Q: What is the target, and where does the binder sit?

A: It is a bacterial glycine cleavage system H protein. The site is a patch of strands with neighbouring loops and helix, mixing hydrophobic and acidic side chains.

Q: The target sequence is: MNVPAELKYTKEHEWIRVEGEEAVVGITDYAQSQLGDIVFVECETVGDALEAGETFGTIEAVKTVSDLYLPVAGEVLEFNEELEGEPELVNKDPYGKGWIVKIKISDETELDGLLNADAYKAII

The starting design, a 68-residue minibinder, is: SRERREALERIAERLLAHMEKQRGKMPREVREAAERSPEEARRVRAEYEERLRQMERLLELLEEEIRQ

Structure prediction before any mutation:
Amino acid sequence: MNVPAELKYTKEHEWIRVEGEEAVVGITDYAQSQLGDIVFVECETVGDALEAGETFGTIEAVKTVSDLYLPVAGEVLEFNEELEGEPELVNKDPYGKGWIVKIKISDETELDGLLNADAYKAII
Amino acid sequence: SRERREALERIAERLLAHMEKQRGKMPREVREAAERSPEEARRVRAEYEERLRQMERLLELLEEEIRQ
């Protein structure tokens, strides 16, 4: 399982890449492997300010459906519209082209509560 | 279980509707790309065709899961 060293992780298998005051969020390589082939990724929260742990969208796979939880409080700035036509990007490139949302971080101190790569590897 | 099967059936119905929507968009998107160049028109057509092939594969997988 690929677990990039530079990212932070949730127990619900989301990753977050911090880019200044913004961040990119997706699901881990482990999560996509457990879900199987992804059919739809839904996000109706663009423009909303959400709390840490709040659902920002859903993933529907052939085997199951899962909620997507925001790692830290933030405003949802953008949904990756490439996923409308190519949801398999989440399976094939979960940390790159398979990114799901971009957010503006509301409280950077919440990043300290997330799992680093080693801590995440210990729970999967 | 019955609940899992019903959920998968709803996903399959949505996928079919999405495939129809993508088929409906392709002529316009290809035409708009052709205004930029013939090469862009071919690229856009190929992208839509590949999306539809993948969606057909997913539909087959969903139908197999529903039968179980």
């Amino acid at each position: 399982m690929n677990v990039p060293a530079e990212l932070k992780y949730t127990k619900e298998h989301e990753w977050i890449r911090v880019e200044g005051e913004e961040a990119v969020v997706g699901i881990t390589d482990y999560a996509q492997s457990q879900l199987g082939d992804i059919v739809f990724v839904e996000c109706e929260t663009v423009g909303d300010a959400l709390e840490a742990g709040e659902t920002f969208g859903t993933i529907e796979a052939v085997k199951t459906v899962s909620d997507l939880y925001l790692p830290v409080a933030g405003e949802v700035l953008e949904f990756n519209e490439e996923l409308e036509g190519e949801p398999e990007l989440v399976n094939k490139d979960p940390y790159g082209k398979g990114w799901i949302v971009k957010i503006k971080i509301s409280d950077e101190t919440e990043l300290d509560g997330l799992l680093n790569a080693d801590a995440y590897k210990a729970i999967i | 279980s019955r609940e899992r099967r019903e959920a998968l059936e709803r996903i399959a119905e949505r996928l079919l509707a999405h495939m129809e929507k993508q088929r409906g968009k392709m002529p316009r998107e290809v035409r708009e790309a052709a205004e930029r160049s013939p090469e862009e028109a071919r690229r856009v057509r190929a992208e839509y065709e590949e999306r539809l092939r993948q969606m057909e594969r997913l539909l087959e997988l969903l139908e197999e899961e529903i039968r179980q």

How do they meet?

A: All structures and binding changes here are computed predictions, not experimental observations. On the binder's first helix, Ile11 and Leu15 rest against target Val39 and Phe40, with Ile11 also reaching Glu60. Binder Arg14 lies against Phe40 and forms salt bridges with target Glu42 and Glu60, while His18 contacts Phe40 and hydrogen-bonds to the backbone of target Glu84. On the second helix, Arg51 meets target Gly85, Leu58 covers target Asp37 and Val39, and Leu61, Leu62 and Glu65 gather around target Val62.

Q: What happens with Leu15→Trp and Leu62→Val in the binder?

A: Predicted binding is greatly reduced. The leucines cover target Val39, Phe40 and Val62, and without them the candidate has no reliable placement. Tryptophan may be too bulky or valine too short, but their effects can't be separated. The starting design remains the current lead.

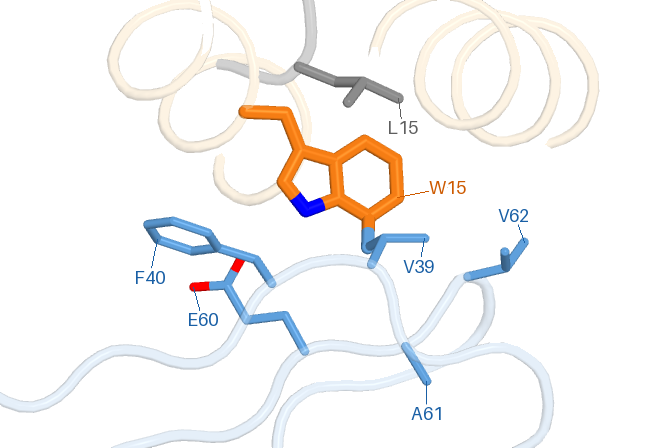
Leu15→Trp near target Val39 and Phe40, with the old side chain gray, the new one orange and target residues blue. Throughout, dashed lines are the polar contacts of just the one model drawn; some don't hold up in repeat predictions, and the text doesn't count them.

Q: And Leu8→Tyr, on the first helix?

A: It ranks far worse. Leu8 only grazes target Ala61 and Val62, yet with tyrosine no dependable complex emerges. Perhaps a large ring doesn't fit there, although such light contacts leave the cause uncertain.

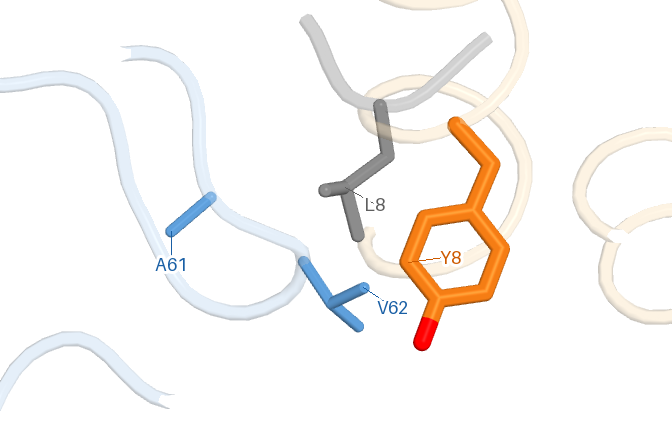
Leu8→Tyr beside target Ala61 and Val62.

Q: How about Arg14→Ile with Leu15→Phe?

A: The modelled interaction gets much weaker, with no clear binding arrangement. Isoleucine cannot reproduce arginine's salt bridges to target Glu42 and Glu60, a plausible cost. Phenylalanine might also crowd target Val39 and Phe40, so neither swap takes the blame alone.

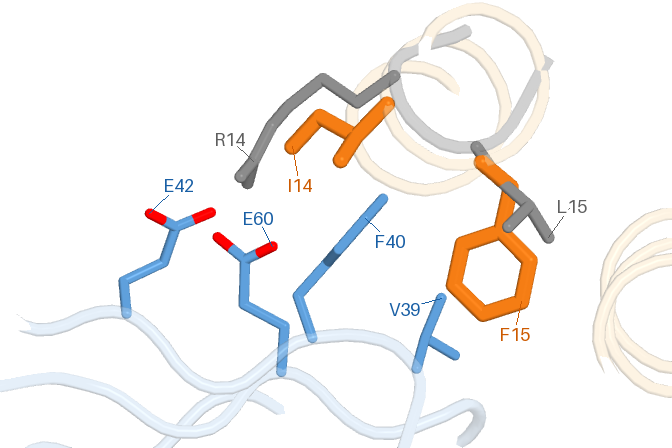
Arg14→Ile and Leu15→Phe overlaid on the current lead's pose, with target Val39, Phe40, Glu42 and Glu60.

Q: What does Gln54→Asn do on the second helix?

A: Predicted affinity is higher. Glutamine hardly meets target Glu88, whereas asparagine hydrogen-bonds to it. Both carry an amide, so shortening the side chain by one carbon seems to position that group better for the carboxylate. This candidate becomes the current lead, carrying Asn54 forward.

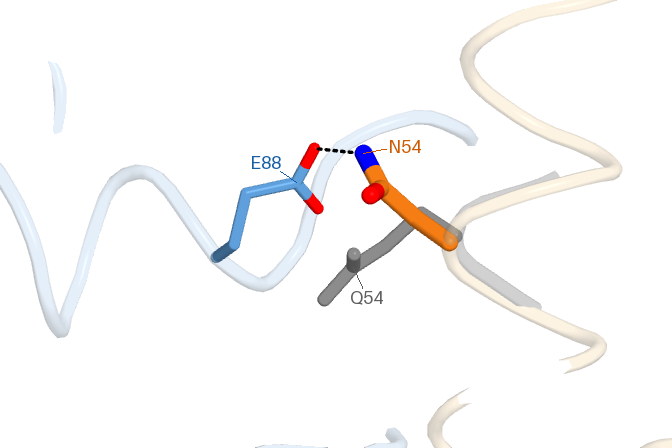
Gln54→Asn beside target Glu88.

Q: What about Ile11→Arg together with Arg51→Leu?

A: This is a much poorer predicted binder, and it cannot be placed with confidence. Ile11 supplies a hydrophobic surface against target Val39 and Phe40, where burying a charge could be costly despite nearby Glu60. Replacing Arg51, which contacts target Gly85, may contribute too.

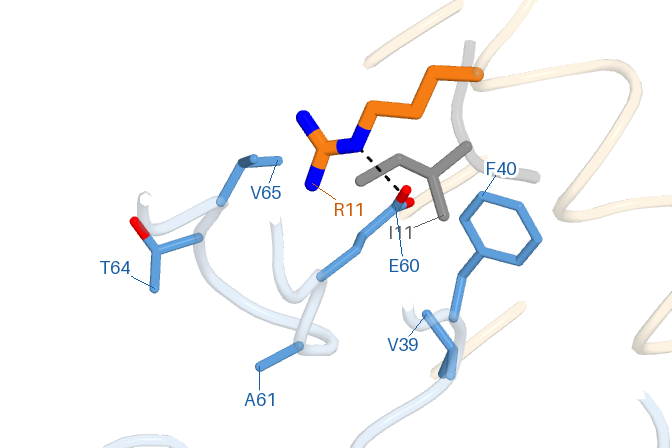
Ile11→Arg among target Val39, Phe40, Glu60 and their neighbours.

Q: And Ile11→Asn with Arg51→Lys, at the same positions?

A: It also ranks far worse, without a trustworthy pose. Lysine preserves the positive charge at the position facing target Gly85, but asparagine puts a small polar group where isoleucine covers Val39 and Phe40. Lost hydrophobic packing is a reasonable guess, though both swaps could matter.

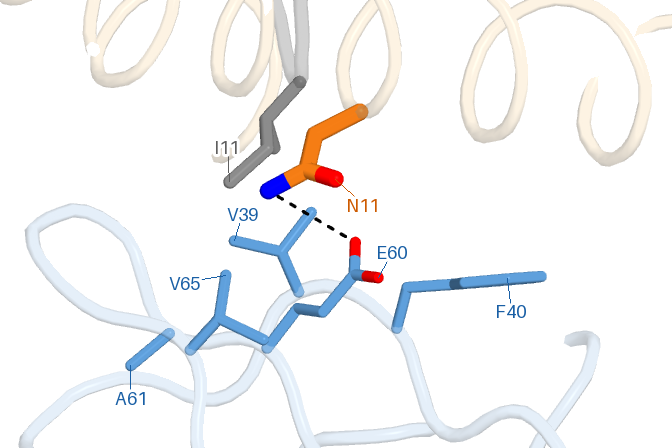
Ile11→Asn with target Val39, Phe40, Glu60, Ala61 and Val65.

Q: How does Leu58→Val fare?

A: Predicted binding is reduced. Leucine spans target Asp37 and Val39, while valine keeps only Val39, suggesting that reach matters here. Elsewhere, binder Asn54 gains packing against target Glu88, but Ile11 loses its contact with target Glu60. Leu58 stays.

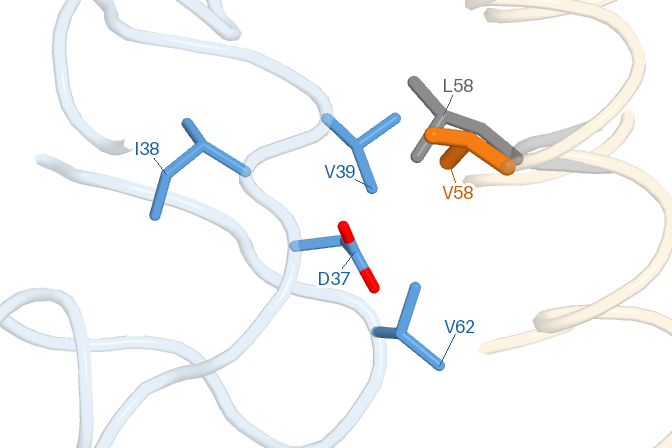
Leu58→Val near target Asp37, Ile38, Val39 and Val62.

Q: What about Arg51→Lys by itself?

A: The modelled interaction gets weaker. Lysine keeps the contact with target Gly85 and adds Glu86, so the contacts don't explain the decline. It is milder than when Ile11→Asn accompanies it, which suggests that the asparagine does harm of its own.

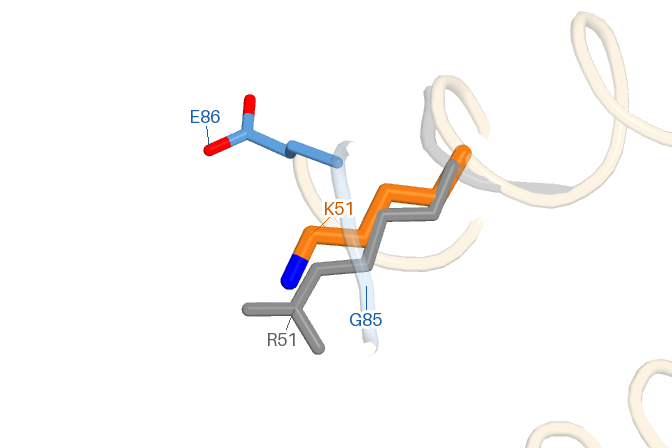
Arg51→Lys beside target Gly85 and Glu86.

Q: What comes of Leu62→Thr?

A: Predicted affinity is far lower. Binder Leu62 sits against target Val62, and threonine leaves the candidate without a settled position. Being shorter, more polar and less suited to a helix, it probably cannot maintain that hydrophobic contact.

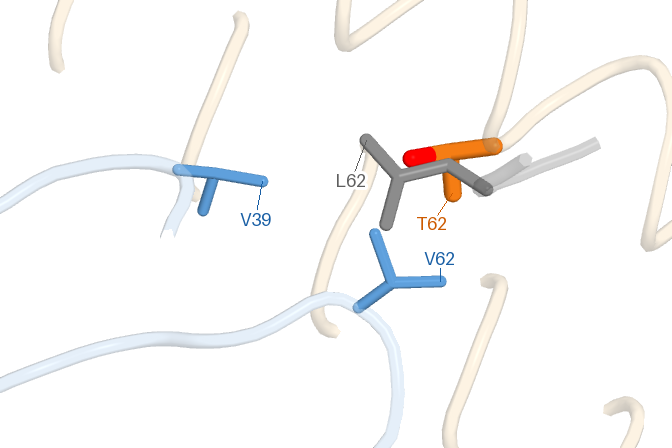
Binder Leu62→Thr near target Val39 and Val62.

Q: And Leu15→Gln combined with Arg51→Leu?

A: The pair ranks much worse, and no convincing complex forms. Glutamine brings a polar amide to the position covering target Val39 and Phe40, while leucine removes a positive charge near target Gly85 and its acidic neighbours. Either could be responsible.

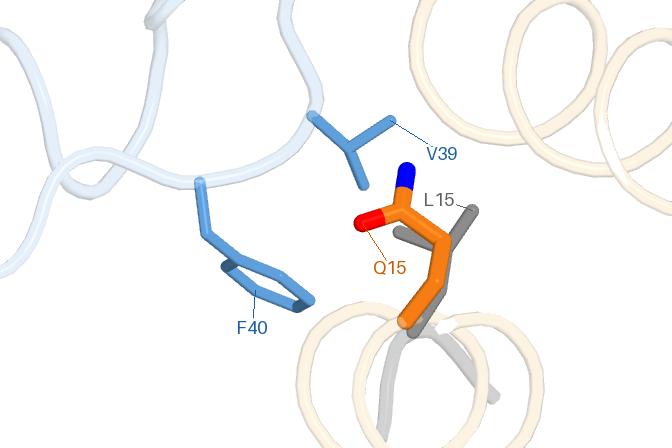
Leu15→Gln overlaid on the current lead's pose, beside target Val39 and Phe40.

Q: What happens with Ile11→Leu and Glu13→Arg?

A: Predicted binding is improved. Leu11 contacts the same target residues as isoleucine, Val39, Phe40 and Glu60, and position 13 has no lasting target contact before or after. Leucine may suit the helix better, or arginine may make the binder's charge more compatible with an acidic site. Neither is isolated, and both enter the current lead alongside Asn54.

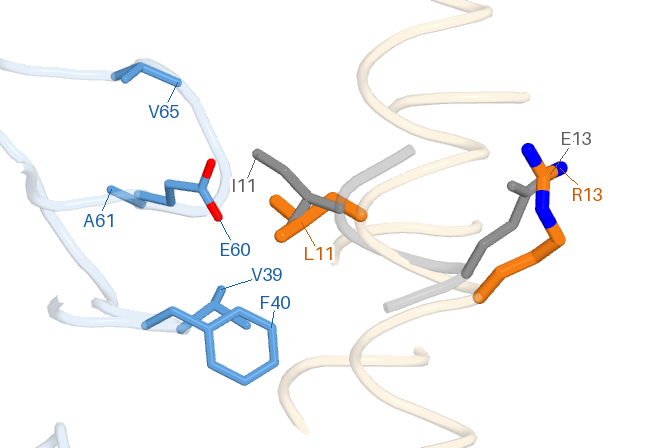
Ile11→Leu and Glu13→Arg, with target Val39, Phe40, Glu60 and nearby residues.

Q: From there, what about Leu11→Asn with Arg57→Lys?

A: The modelled interaction becomes far weaker, and its geometry is uncertain. Asparagine again replaces a hydrophobic side chain facing target Val39 and Phe40, the likely problem. However, Arg57 forms a salt bridge with target Asp37 in the current lead, and lysine may not reproduce it.

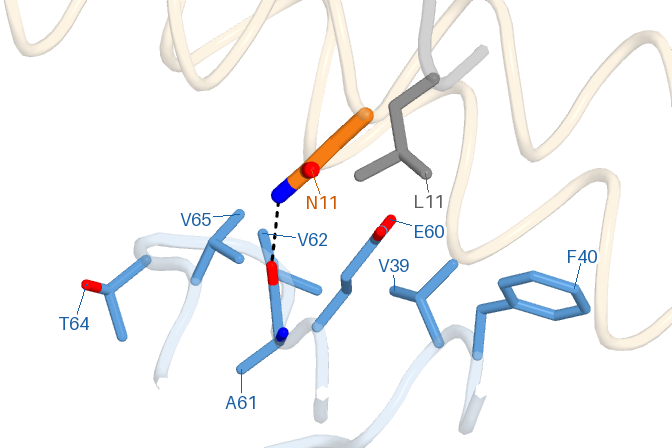
Leu11→Asn among target Val39, Phe40, Glu60 and their neighbours.

Q: How do Lys21→Ile and Glu65→Asp do together?

A: They make a much poorer predicted binder. Lys21 only brushes target Glu84, and isoleucine has no consistent contact. In the current lead Glu65 just skims target Val62 and Lys63, and aspartate skims only Val62. These small differences don't account for so large a drop.

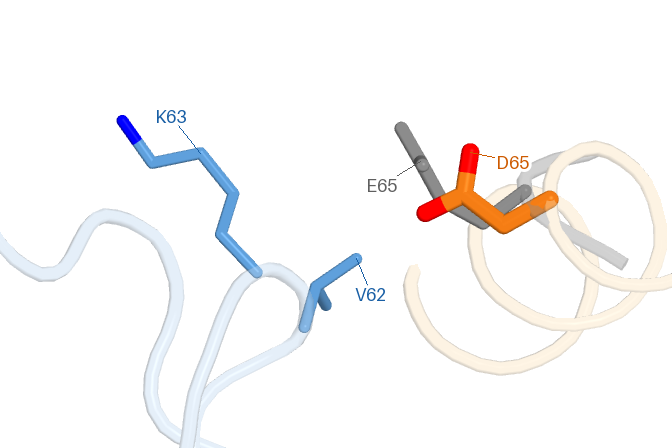
Glu65→Asp near target Val62 and Lys63.

Q: What about Leu62→Pro?

A: Predicted binding is sharply reduced, with no reliable pose. Proline removes the leucine side chain that meets target Val62, and it lacks the backbone hydrogen used in helical hydrogen bonds, so it may also distort the second helix.

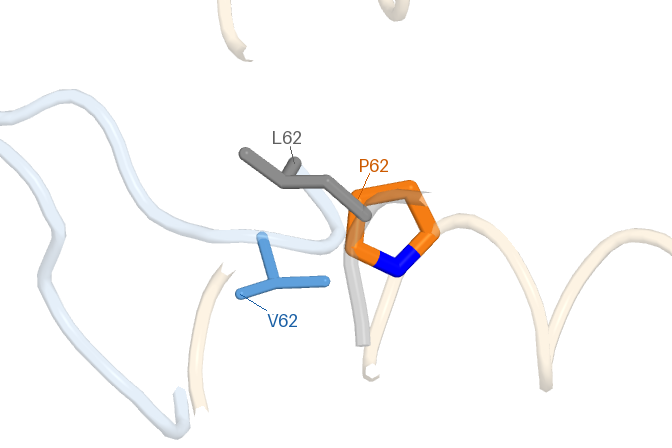
Binder Leu62→Pro overlaid on the current lead's pose, beside target Val62.

Q: And Glu65→Pro, nearer that helix's end?

A: It ranks far worse. The light contacts with target Val62 and Lys63 disappear, and binder Leu61 loses its packing against target Asp37. That change a turn away suggests that proline disturbs the end of the helix.

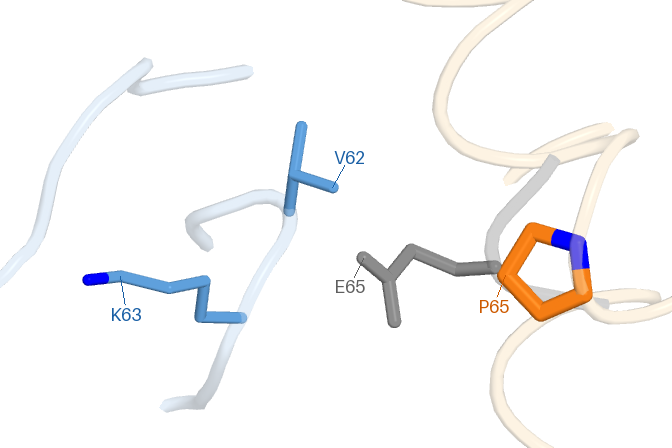
Glu65→Pro near target Val62 and Lys63.

Q: What does Pro27→Ile do?

A: The modelled interaction gets stronger. Neither residue makes a persistent target contact, so the interface offers no direct explanation. Removing a proline from the first helix may steady the binder's fold. Ile27 joins the current lead.

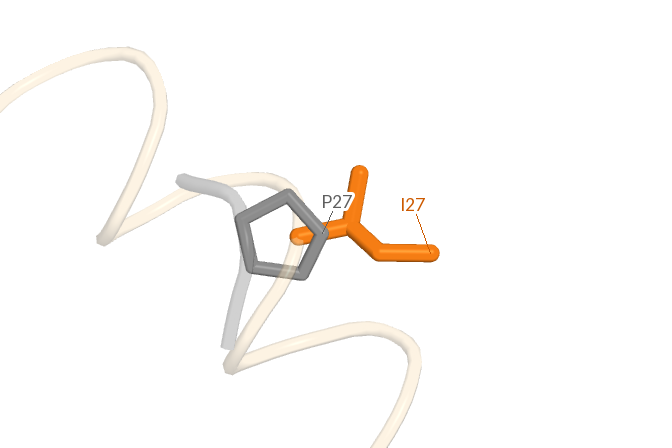
Pro27→Ile, with no target residue close enough to be drawn.

Q: How about Leu58→Asn?

A: Predicted affinity is much lower, and the binder has no well-defined placement. Leucine covers target Asp37 and Val39. Since the shorter but hydrophobic valine keeps Val39 and costs less on an earlier lead, this position appears to need hydrophobic character as well as reach.

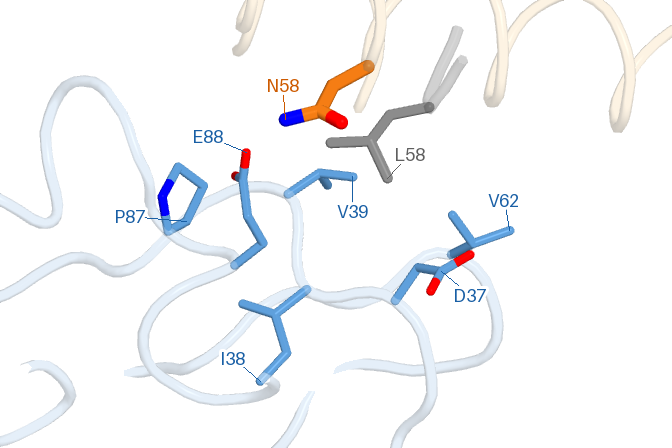
Leu58→Asn with target Asp37, Val39 and surrounding residues.

Q: And Leu15→Phe with Leu62→Ala?

A: This candidate ranks far worse. Phe15 still meets target Val39 and Phe40, and Ala62 still meets target Val62, but the binder shifts. Its Gln22 gains a hydrogen bond to target Glu84, Asn54 one to the Gly85 backbone, and Arg57 a salt bridge to Glu88. Meanwhile Leu11 loses target Val39, Phe40 and Glu60. The new polar contacts apparently don't compensate for that packing, and neither swap is kept.

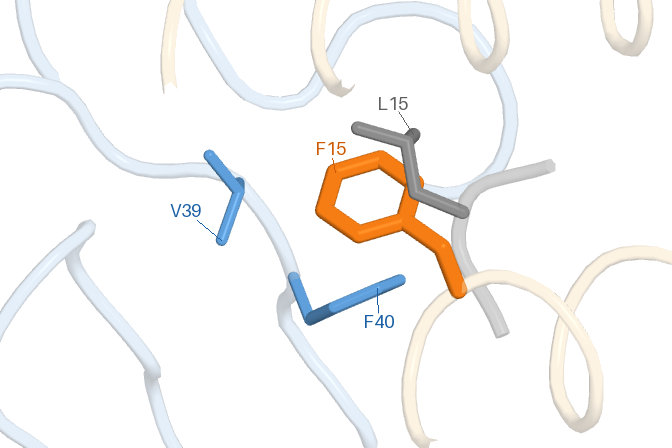
Leu15→Phe beside target Val39 and Phe40.

Q: Which design is best overall?

A: The one carrying Ile11→Leu, Glu13→Arg, Pro27→Ile and Gln54→Asn. It ranks far better than the start, and its interface is confidently predicted. Its sequence is: SRERREALERLARRLLAHMEKQRGKMIREVREAAERSPEEARRVRAEYEERLRNMERLLELLEEEIRQ

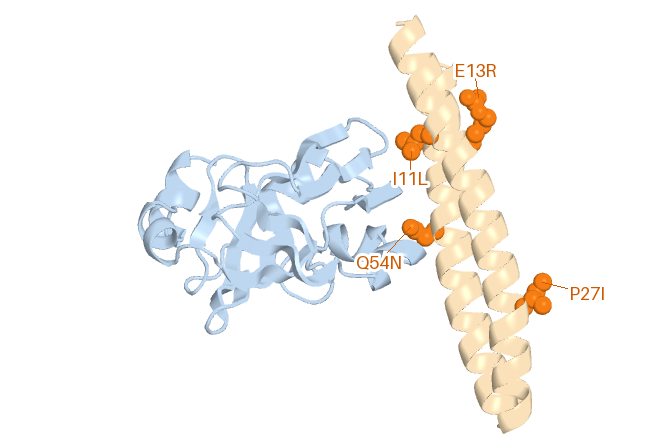
The whole final complex, with the target pale blue, the binder pale orange and side chains that differ from the start as orange spheres.

Q: So what does this target want from a binder?

A: The predictions favor medium-sized hydrophobic side chains over target Val39, Phe40 and Val62, supplied by binder leucines 11, 15, 58, 61 and 62. Single swaps support this most directly at 58 and 62. Position 11 accepts isoleucine or leucine, the evidence at 15 comes only from paired swaps, and 61 is untested.

Around that centre, they favor polar partners for the target's acidic residues: binder Arg14 for Glu42 and Glu60, His18 for the Glu84 backbone, Asn54 for Glu88 and Arg57 for Asp37. Arginine is preferred to lysine at 51, beside target Gly85 and Glu86. In the final model, binder Met55 also contacts Gly85, and Arg4 hydrogen-bonds to the backbone of target Lys63. Away from the interface, isoleucine is preferred to proline at 27.

They disfavor shortening the central leucines or making them polar, adding large rings at 8 and possibly 15, and putting proline near the end of the second helix. Extra contacts around the rim seem to be no substitute for a well-seated hydrophobic centre.